# Side-chain replacements in a minibinder against a Chloroflexota nucleotidyltransferase domain protein

The target was the polymerase beta nucleotidyltransferase domain-containing protein from a Chloroflexota bacterium.

Target sequence: MDEDRLRGVCQEYGIELVVLFGSRATGHAREGSDYDVGVLRQEGIIPAEDFLKLAYRLSQVLGMGNVDLVDLRRASPLLKYEATRAAQVLYEARPAAFNIFRVLAWKQYQDARHDIYRLLPVYIEDSLEALLS

Starting minibinder sequence: NKIIEELAEIIKELLEKMREILEEVKEVNEKYESGEISEEEIIEIQIKLTKTFDKLKQAVKIVKEYIPKEIEKEEKQ

Predicted structure:
Amino acid sequence: MDEDRLRGVCQEYGIELVVLFGSRATGHAREGSDYDVGVLRQEGIIPAEDFLKLAYRLSQVLGMGNVDLVDLRRASPLLKYEATRAAQVLYEARPAAFNIFRVLAWKQYQDARHDIYRLLPVYIEDSLEALLS
Amino acid sequence: NKIIEELAEIIKELLEKMREILEEVKEVNEKYESGEISEEEIIEIQIKLTKTFDKLKQAVKIVKEYIPKEIEKEEKQ
């Protein structure tokens, strides 16, 4: 991994945080598994027109063949929790960016924990409705 | 326009896959409520389903960006 090239890409896209999570971060990856890469933009979500380009740029810089890019600002509480519980931090624009995100993600997760399984159908239904509008 | 028709068909197929995930989530939730699967199991399954759903959602958004461009090209003719 080339830290200077990663920093350059992150600065170009206004990225605050880059994490590797999922099976590749925990060591349970199988051959051909995707790399789950979470990014948090400093302000706002990642624009749709930039999403594939950013995933490609990160795959090149990180030396990862199959990057599944996740916009952490839009992620569900469950996905934010997953992205922070055993993550490998690849980039932070500011000191403590990961720790601040993790504390907020874990608070959101704890607030929803008892009903978290009921939230996913609602999230899916809302997403489908928005895509059809 | 054949290109617009093809883009619409791709979106339809992606939306069908997304609806299938919704049904799978409902089935998994029923299994959890009945005690067939544990709290740890439903969390793990829902994380995987969420990842797949978000990929499909992003794919729909990307394909949808091409439809206005094709309509604009046709309106200029």

All structures were computed, and every verdict on binding is a prediction drawn from scoring a modelled interface, not a measurement.

## Contacts along the target's C-terminal helix and near its Phe51

The first step was V60T, in binder helix 2, where Val60 lay against the target's Leu131. Predicted binding was essentially unchanged, and the starting design remained the incumbent, the best design so far. Thr60 kept the contact, probably because threonine closely matches valine in size and branching.

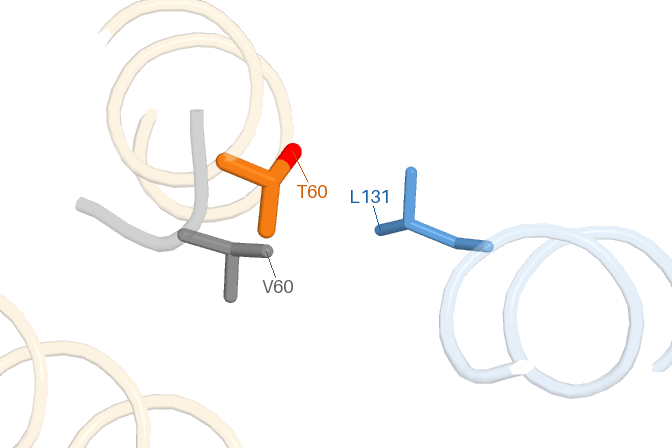
V60T beside the target's Leu131, with the old side chain in gray, the new one in orange and the target in blue. Here and below, any dashes link polar atoms that lie close in one sampled model; some don't hold up in repeat predictions, and the text doesn't count them.

Step 2, I21Y, replaced a helix 1 isoleucine that only grazed the target's Ile124. The replacement was predicted to be harmful and was dropped. The binder could no longer be placed on the target with confidence. Tyrosine may have been too bulky, although so marginal an original contact explained little.

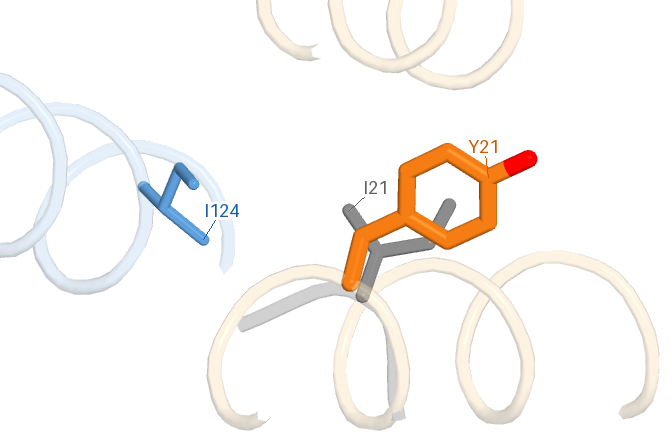
I21Y and the target's Ile124.

Step 3 combined Q58Y and E65N in helix 2. Gln58 rested on the target's Phe51, while Glu65 just reached the target's Ala48 and Glu49. The pair was inferior by the score and was set aside. With no reliable model of the complex, neither replacement could be singled out.

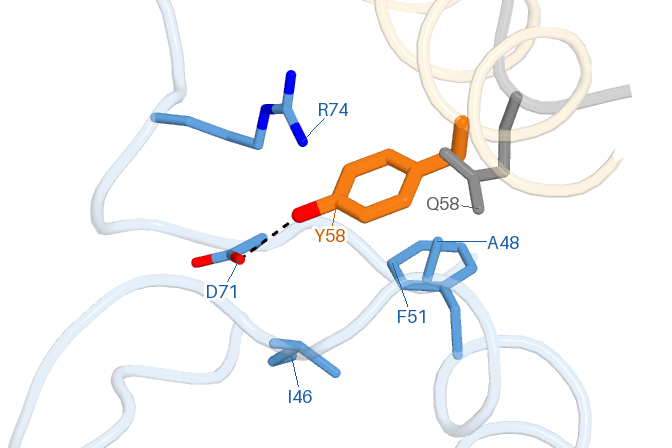
Q58Y among the target's Ala48, Phe51, Asp71 and Arg74.

In step 4, E33Q and F53Q altered one residue in each helix. Glu33 lay against the target's Tyr117 and hydrogen-bonded to it, and Phe53 nestled among the target's Tyr123, Ile124 and Ser127. Predicted binding was reduced, so the incumbent stood. The binder's position became uncertain. Exchanging a nonpolar ring for an amide was a plausible cause, but the lost charge at position 33 could also have contributed.

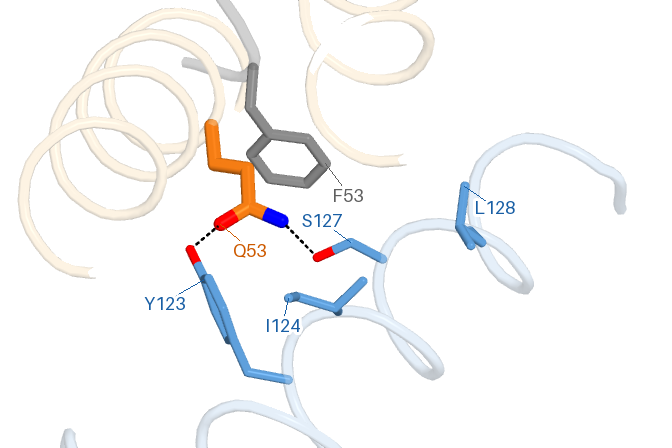
F53Q facing the target's Tyr123, Ile124, Ser127 and Leu128.

Step 5 changed the same phenylalanine alone, through F53K. This too was expected to hurt and was not kept. Again no dependable binding mode emerged. Since glutamine and lysine are both flexible and polar, the two steps suggested that the patch around the target's Tyr123 and Ile124 favored a hydrophobic partner.

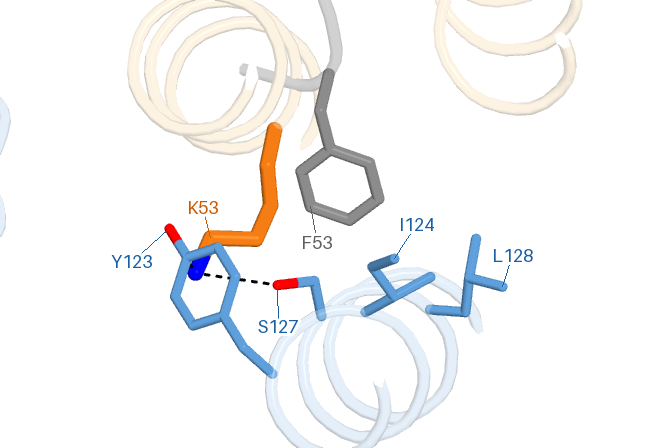
F53K with the target's Tyr123, Ile124, Ser127 and Leu128.

## The target's charged residues and the surface from Leu78 to Tyr117

Step 6 introduced I42K and K55V in helix 2. Ile42 leaned on the target's Tyr117, and Lys55 formed salt bridges with the target's Asp34 and Asp68. Predicted binding was sharply reduced, and the variant was discarded. The complex could not be modelled convincingly. One replacement put a charge at a nonpolar contact and the other removed a charge facing acidic residues, so either or both could have been responsible.

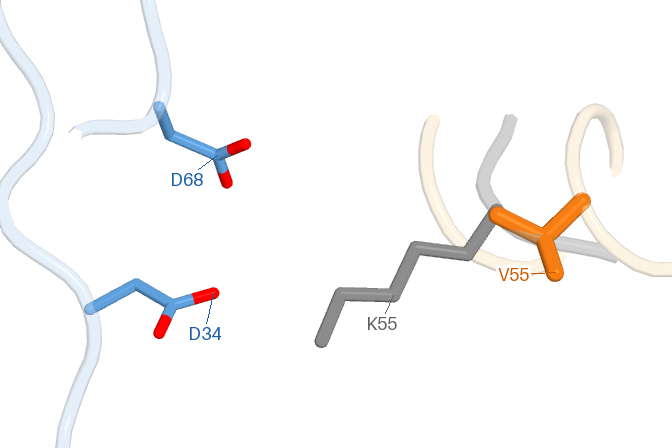
K55V opposite the target's Asp34 and Asp68.

E39Q and K64N, toward opposite ends of helix 2, made up step 7. Glu39 formed a salt bridge with the target's Arg113, and Lys64 donated a hydrogen bond to the target's backbone at Leu131. The pair was predicted to be roughly harmless, but it did not displace the incumbent. Gln39 only brushed Arg113, Asn64 had no persistent partner, and the binder's Lys55 lost its bridge to the target's Asp34. These polar links apparently added little, perhaps because water could satisfy the same groups.

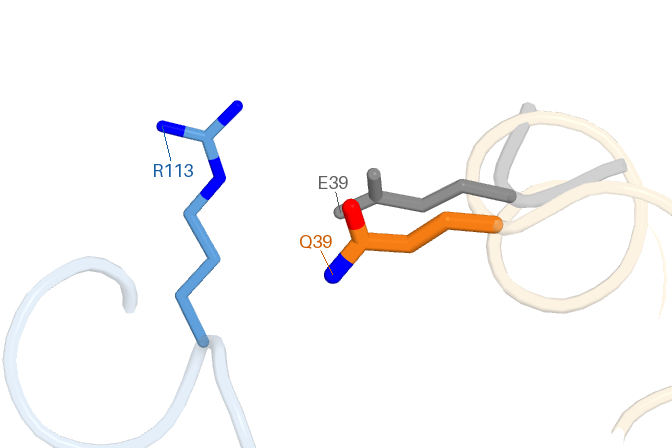
E39Q next to the target's Arg113.

Step 8 paired I43Y with L49Q, both in helix 2. Ile43 made glancing contact with the target's Leu78 and Tyr109, whereas Leu49 did not consistently reach the target. Predicted binding was improved, and this design became the incumbent. Tyr43 lay against the target's Leu78 and Tyr81 and hydrogen-bonded to its Glu82, while Gln49 skimmed the target's Leu120. Elsewhere, the binder's Glu33 gained a salt bridge to the target's Arg118, and the binder's Thr50 met the target's Leu79. Tyrosine seemed the likelier contributor, offering a ring to the nonpolar surface and a hydroxyl to the carboxylate, but it was never tested alone.

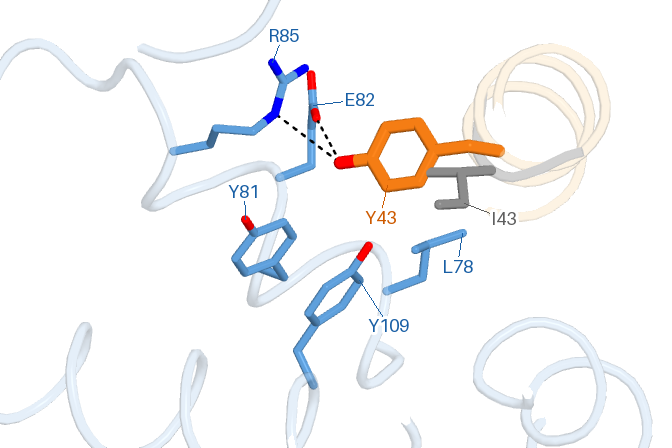
I43Y among the target's Leu78, Tyr81, Glu82, Arg85 and Tyr109.

Step 9 was Q46K. In helix 2, Gln46 sat against the target's Tyr117 and Leu120 and hydrogen-bonded to the backbone of that tyrosine. The modelled interaction got weaker, and glutamine was retained. Lys46 touched the same residues but lacked the backbone bond, and the binder's Glu33 also lost its hydrogen bond to Tyr117. A new salt bridge from the binder's Lys26 to the target's Glu125 did not compensate. The glutamine amide probably helped hold this region in register.

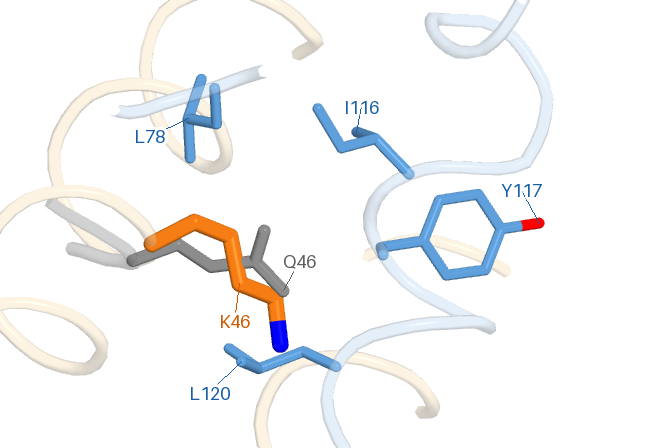
Q46K with the target's Leu78, Ile116, Tyr117 and Leu120.

## The middle of the interface, near the target's Asp71 and Tyr123

Step 10, D54H, replaced a helix 2 aspartate that touched and hydrogen-bonded to the target's Tyr123. The variant was superior by the score and was carried forward as the incumbent. His54 reached a target strand, lying against Val70 and Asp71 and hydrogen-bonding to the backbone of the latter. The binder's Thr50 and Ile62 also gained contacts with the target's Leu120 and Ala48, respectively, although the binder's Lys51 left the target's Leu79. The imidazole ring probably suited this site because it offered both packing surface and a hydrogen bond without bringing negative charge toward an acidic strand.

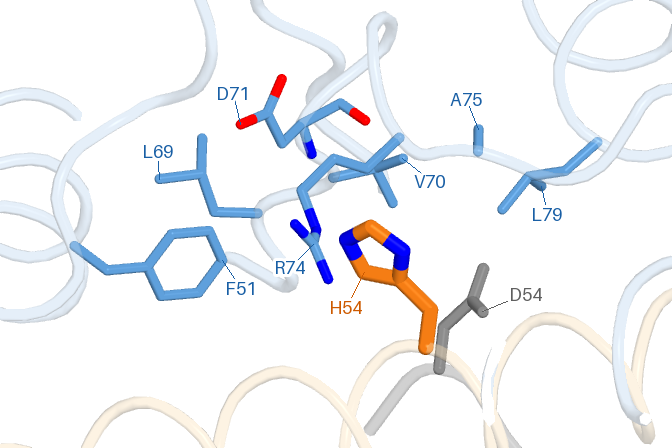
D54H near the target's Val70, Asp71, Arg74 and Leu79.

Step 11 brought together Y32I and T50I. Tyr32 in helix 1 rested on the target's Tyr117, while Thr50 in helix 2 hydrogen-bonded to the target's Ser76 and touched its Leu79 and Leu120. The modelled interaction became much weaker, and neither replacement was kept. Ile32 still reached Tyr117. Ile50 contacted the target's Leu120 and Tyr123 but had no hydroxyl for Ser76, and the binder's His54 lost its backbone hydrogen bond. A larger, nonpolar residue at position 50 may have disturbed these neighboring bonds, though removal of the ring at position 32 could also have mattered.

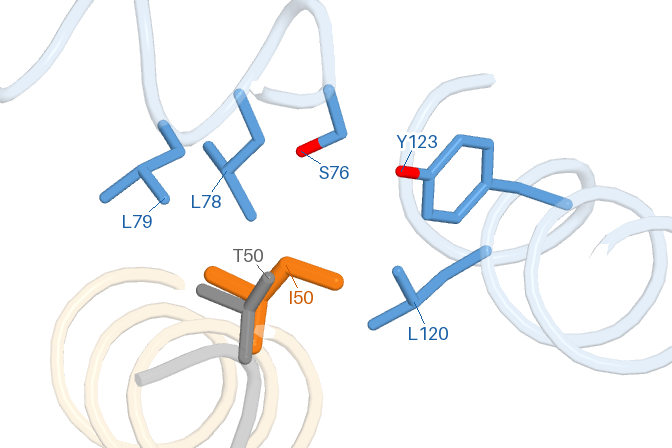
T50I among the target's Ser76, Leu78, Leu79, Leu120 and Tyr123.

In step 12, the replacements were I47Q and Q58F in helix 2. Ile47 lay against the target's Leu78 and Glu82, and Gln58 against its Phe51. The pair was predicted to be very harmful, leaving the incumbent in place. No trustworthy arrangement of the two chains was found. Glutamine may have been too polar beside Leu78, and an aromatic residue at position 58 had again accompanied a decline, but these explanations could not be separated.

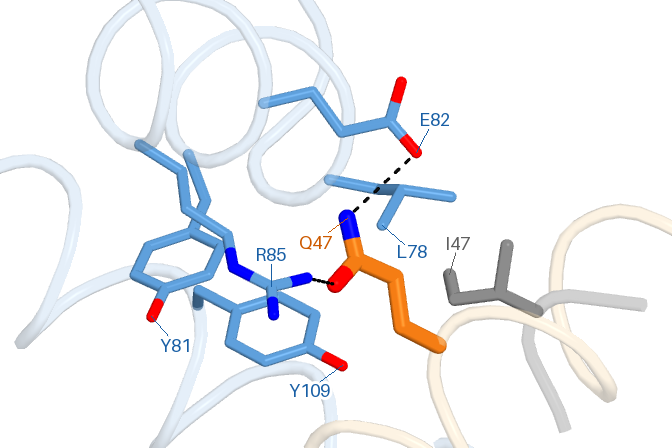
I47Q beside the target's Leu78, Tyr81, Glu82 and Arg85.

## Binder helix 2 along the target's Ala48, Glu82 and Arg74

Step 13 comprised I62A and E65R. The binder's Ile62 covered the target's Ala48 and Leu52, and the binder's Glu65 touched Ala48 while lying close to the target's like-charged Glu49. The design was far inferior by the score and was abandoned. Ala62 retained only Leu52, and Arg65 lay against Glu49 without forming a salt bridge. Farther away, the binder's Thr50 lost the target's Ser76 and Leu120. Lost packing may have outweighed any relief of charge repulsion, although arginine itself might have fitted poorly.

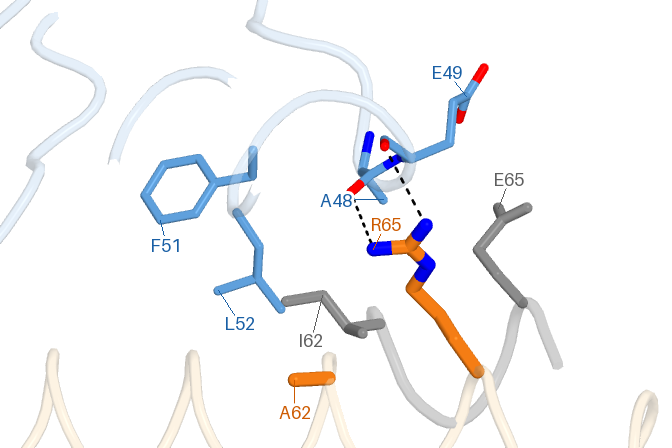
E65R and I62A facing the target's Ala48, Glu49, Phe51 and Leu52.

Step 14 applied I47E and Q49S, altering the isoleucine that contacted the target's Leu78 and Glu82 and the glutamine that grazed its Leu120. Predicted binding was greatly reduced, and the incumbent was unchanged. The placement was too uncertain for new contacts to be read. Glutamate would have brought negative charge near Glu82 while removing hydrophobic surface. Together with step 12, this suggested a preference for a nonpolar residue at position 47, though both steps included another replacement.

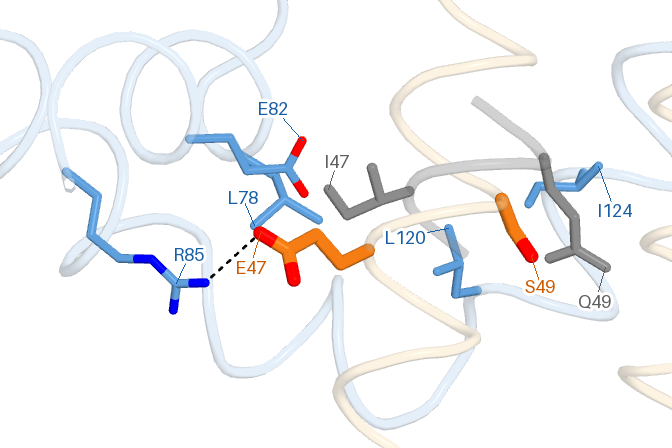
I47E and Q49S with the target's Leu78, Glu82, Arg85, Leu120 and Ile124.

Step 15 combined Q58I and E65Y. Gln58 still rested on the target's Phe51, and Glu65 on the target's Ala48, near its Glu49. The modelled interaction got stronger, and the variant became the incumbent. Ile58 contacted both Phe51 and the target's Arg74, Tyr65 lay across Ala48 and Glu49, and the binder's His54 gained a contact with the target's Leu79. A branched aliphatic residue may have fitted position 58 better than the rings tried earlier, while tyrosine supplied a broad, uncharged surface at position 65. Removing the negative charge there did not guarantee a gain, since steps 3 and 13 had also done so, and the credit could not be divided.

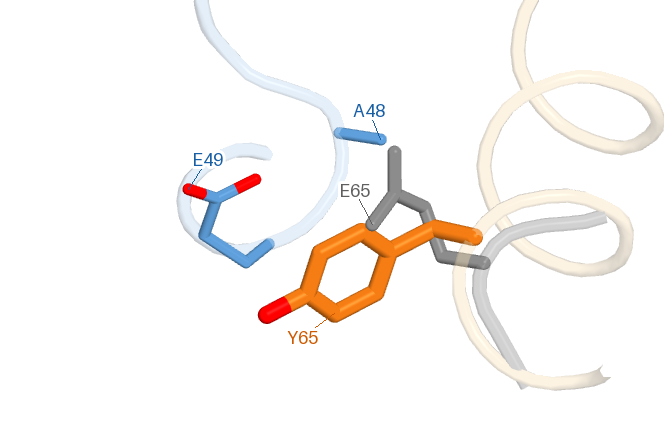
E65Y alongside the target's Ala48 and Glu49.

Step 16 joined Q46K with K57E. Gln46 still touched the target's Tyr117 and Leu120 and bonded to the tyrosine's backbone. Lys57, also in helix 2, hydrogen-bonded to the target's Tyr123, Ser127 and Arg74 backbone. The combination was expected to hurt considerably and was rejected. Lys46 contacted the target's Leu78 and Tyr117 but again lacked the backbone bond, and the binder's Glu33 lost Tyr117. Glu57 touched the target's Leu131 and formed a salt bridge with Arg74, but made none of lysine's hydrogen bonds. The decline exceeded that of Q46K alone, hinting that K57E added a cost, although the incumbents differed.

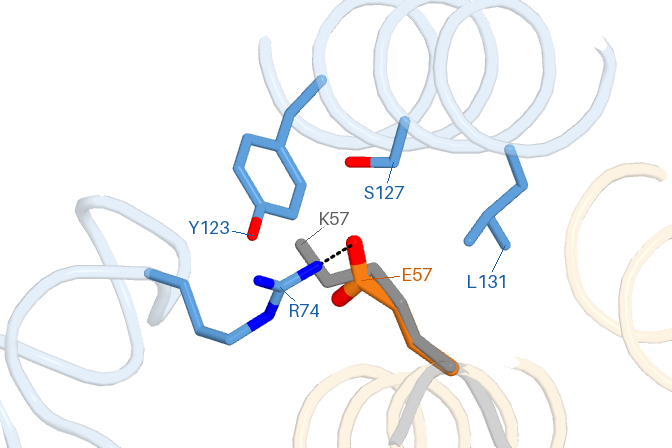
K57E among the target's Arg74, Tyr123, Ser127 and Leu131.

## The interface as a whole

The best design was the incumbent from step 15, carrying I43Y, L49Q, D54H, Q58I and E65Y. Its predicted binding was greatly improved over that of the starting design, and its interface was modelled with confidence.

Final sequence: NKIIEELAEIIKELLEKMREILEEVKEVNEKYESGEISEEEIYEIQIKQTKTFHKLKIAVKIVKYYIPKEIEKEEKQ

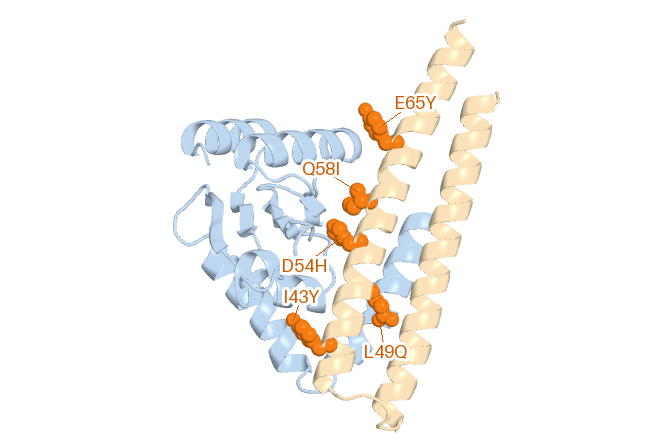
The whole final complex, with the target in pale blue, the binder in pale orange and the side chains that differ from the start as orange spheres.

The predictions favored a binder that covered the target's helical stretch from Tyr117 to Leu131 with nonpolar and aromatic side chains, here Met18, Leu22, Val25, Tyr32, Ile42 and Phe53. Of these, Phe53 had the most direct support. Single replacements also favored the binder's Gln46 and His54, both of which combined packing with a hydrogen bond to the target's backbone.

Paired replacements gave less certain support to tyrosines at binder positions 43 and 65, branched hydrophobic residues at 47, 58 and 62, and a small hydroxyl-bearing residue at 50. They likewise favored lysine at 55, facing the target's aspartates, and at 57, as a hydrogen-bond donor.

Binder positions 39, 60 and 64 tolerated the neutral polar residues tried. The predictions argued against tyrosine at 21, lysine at 46 and polar residues at 53, and more tentatively against polar residues at 47 and aromatic rings at 58. New salt bridges did not rescue predicted binding in designs that had given up packing or hydrogen bonds in the middle of the interface.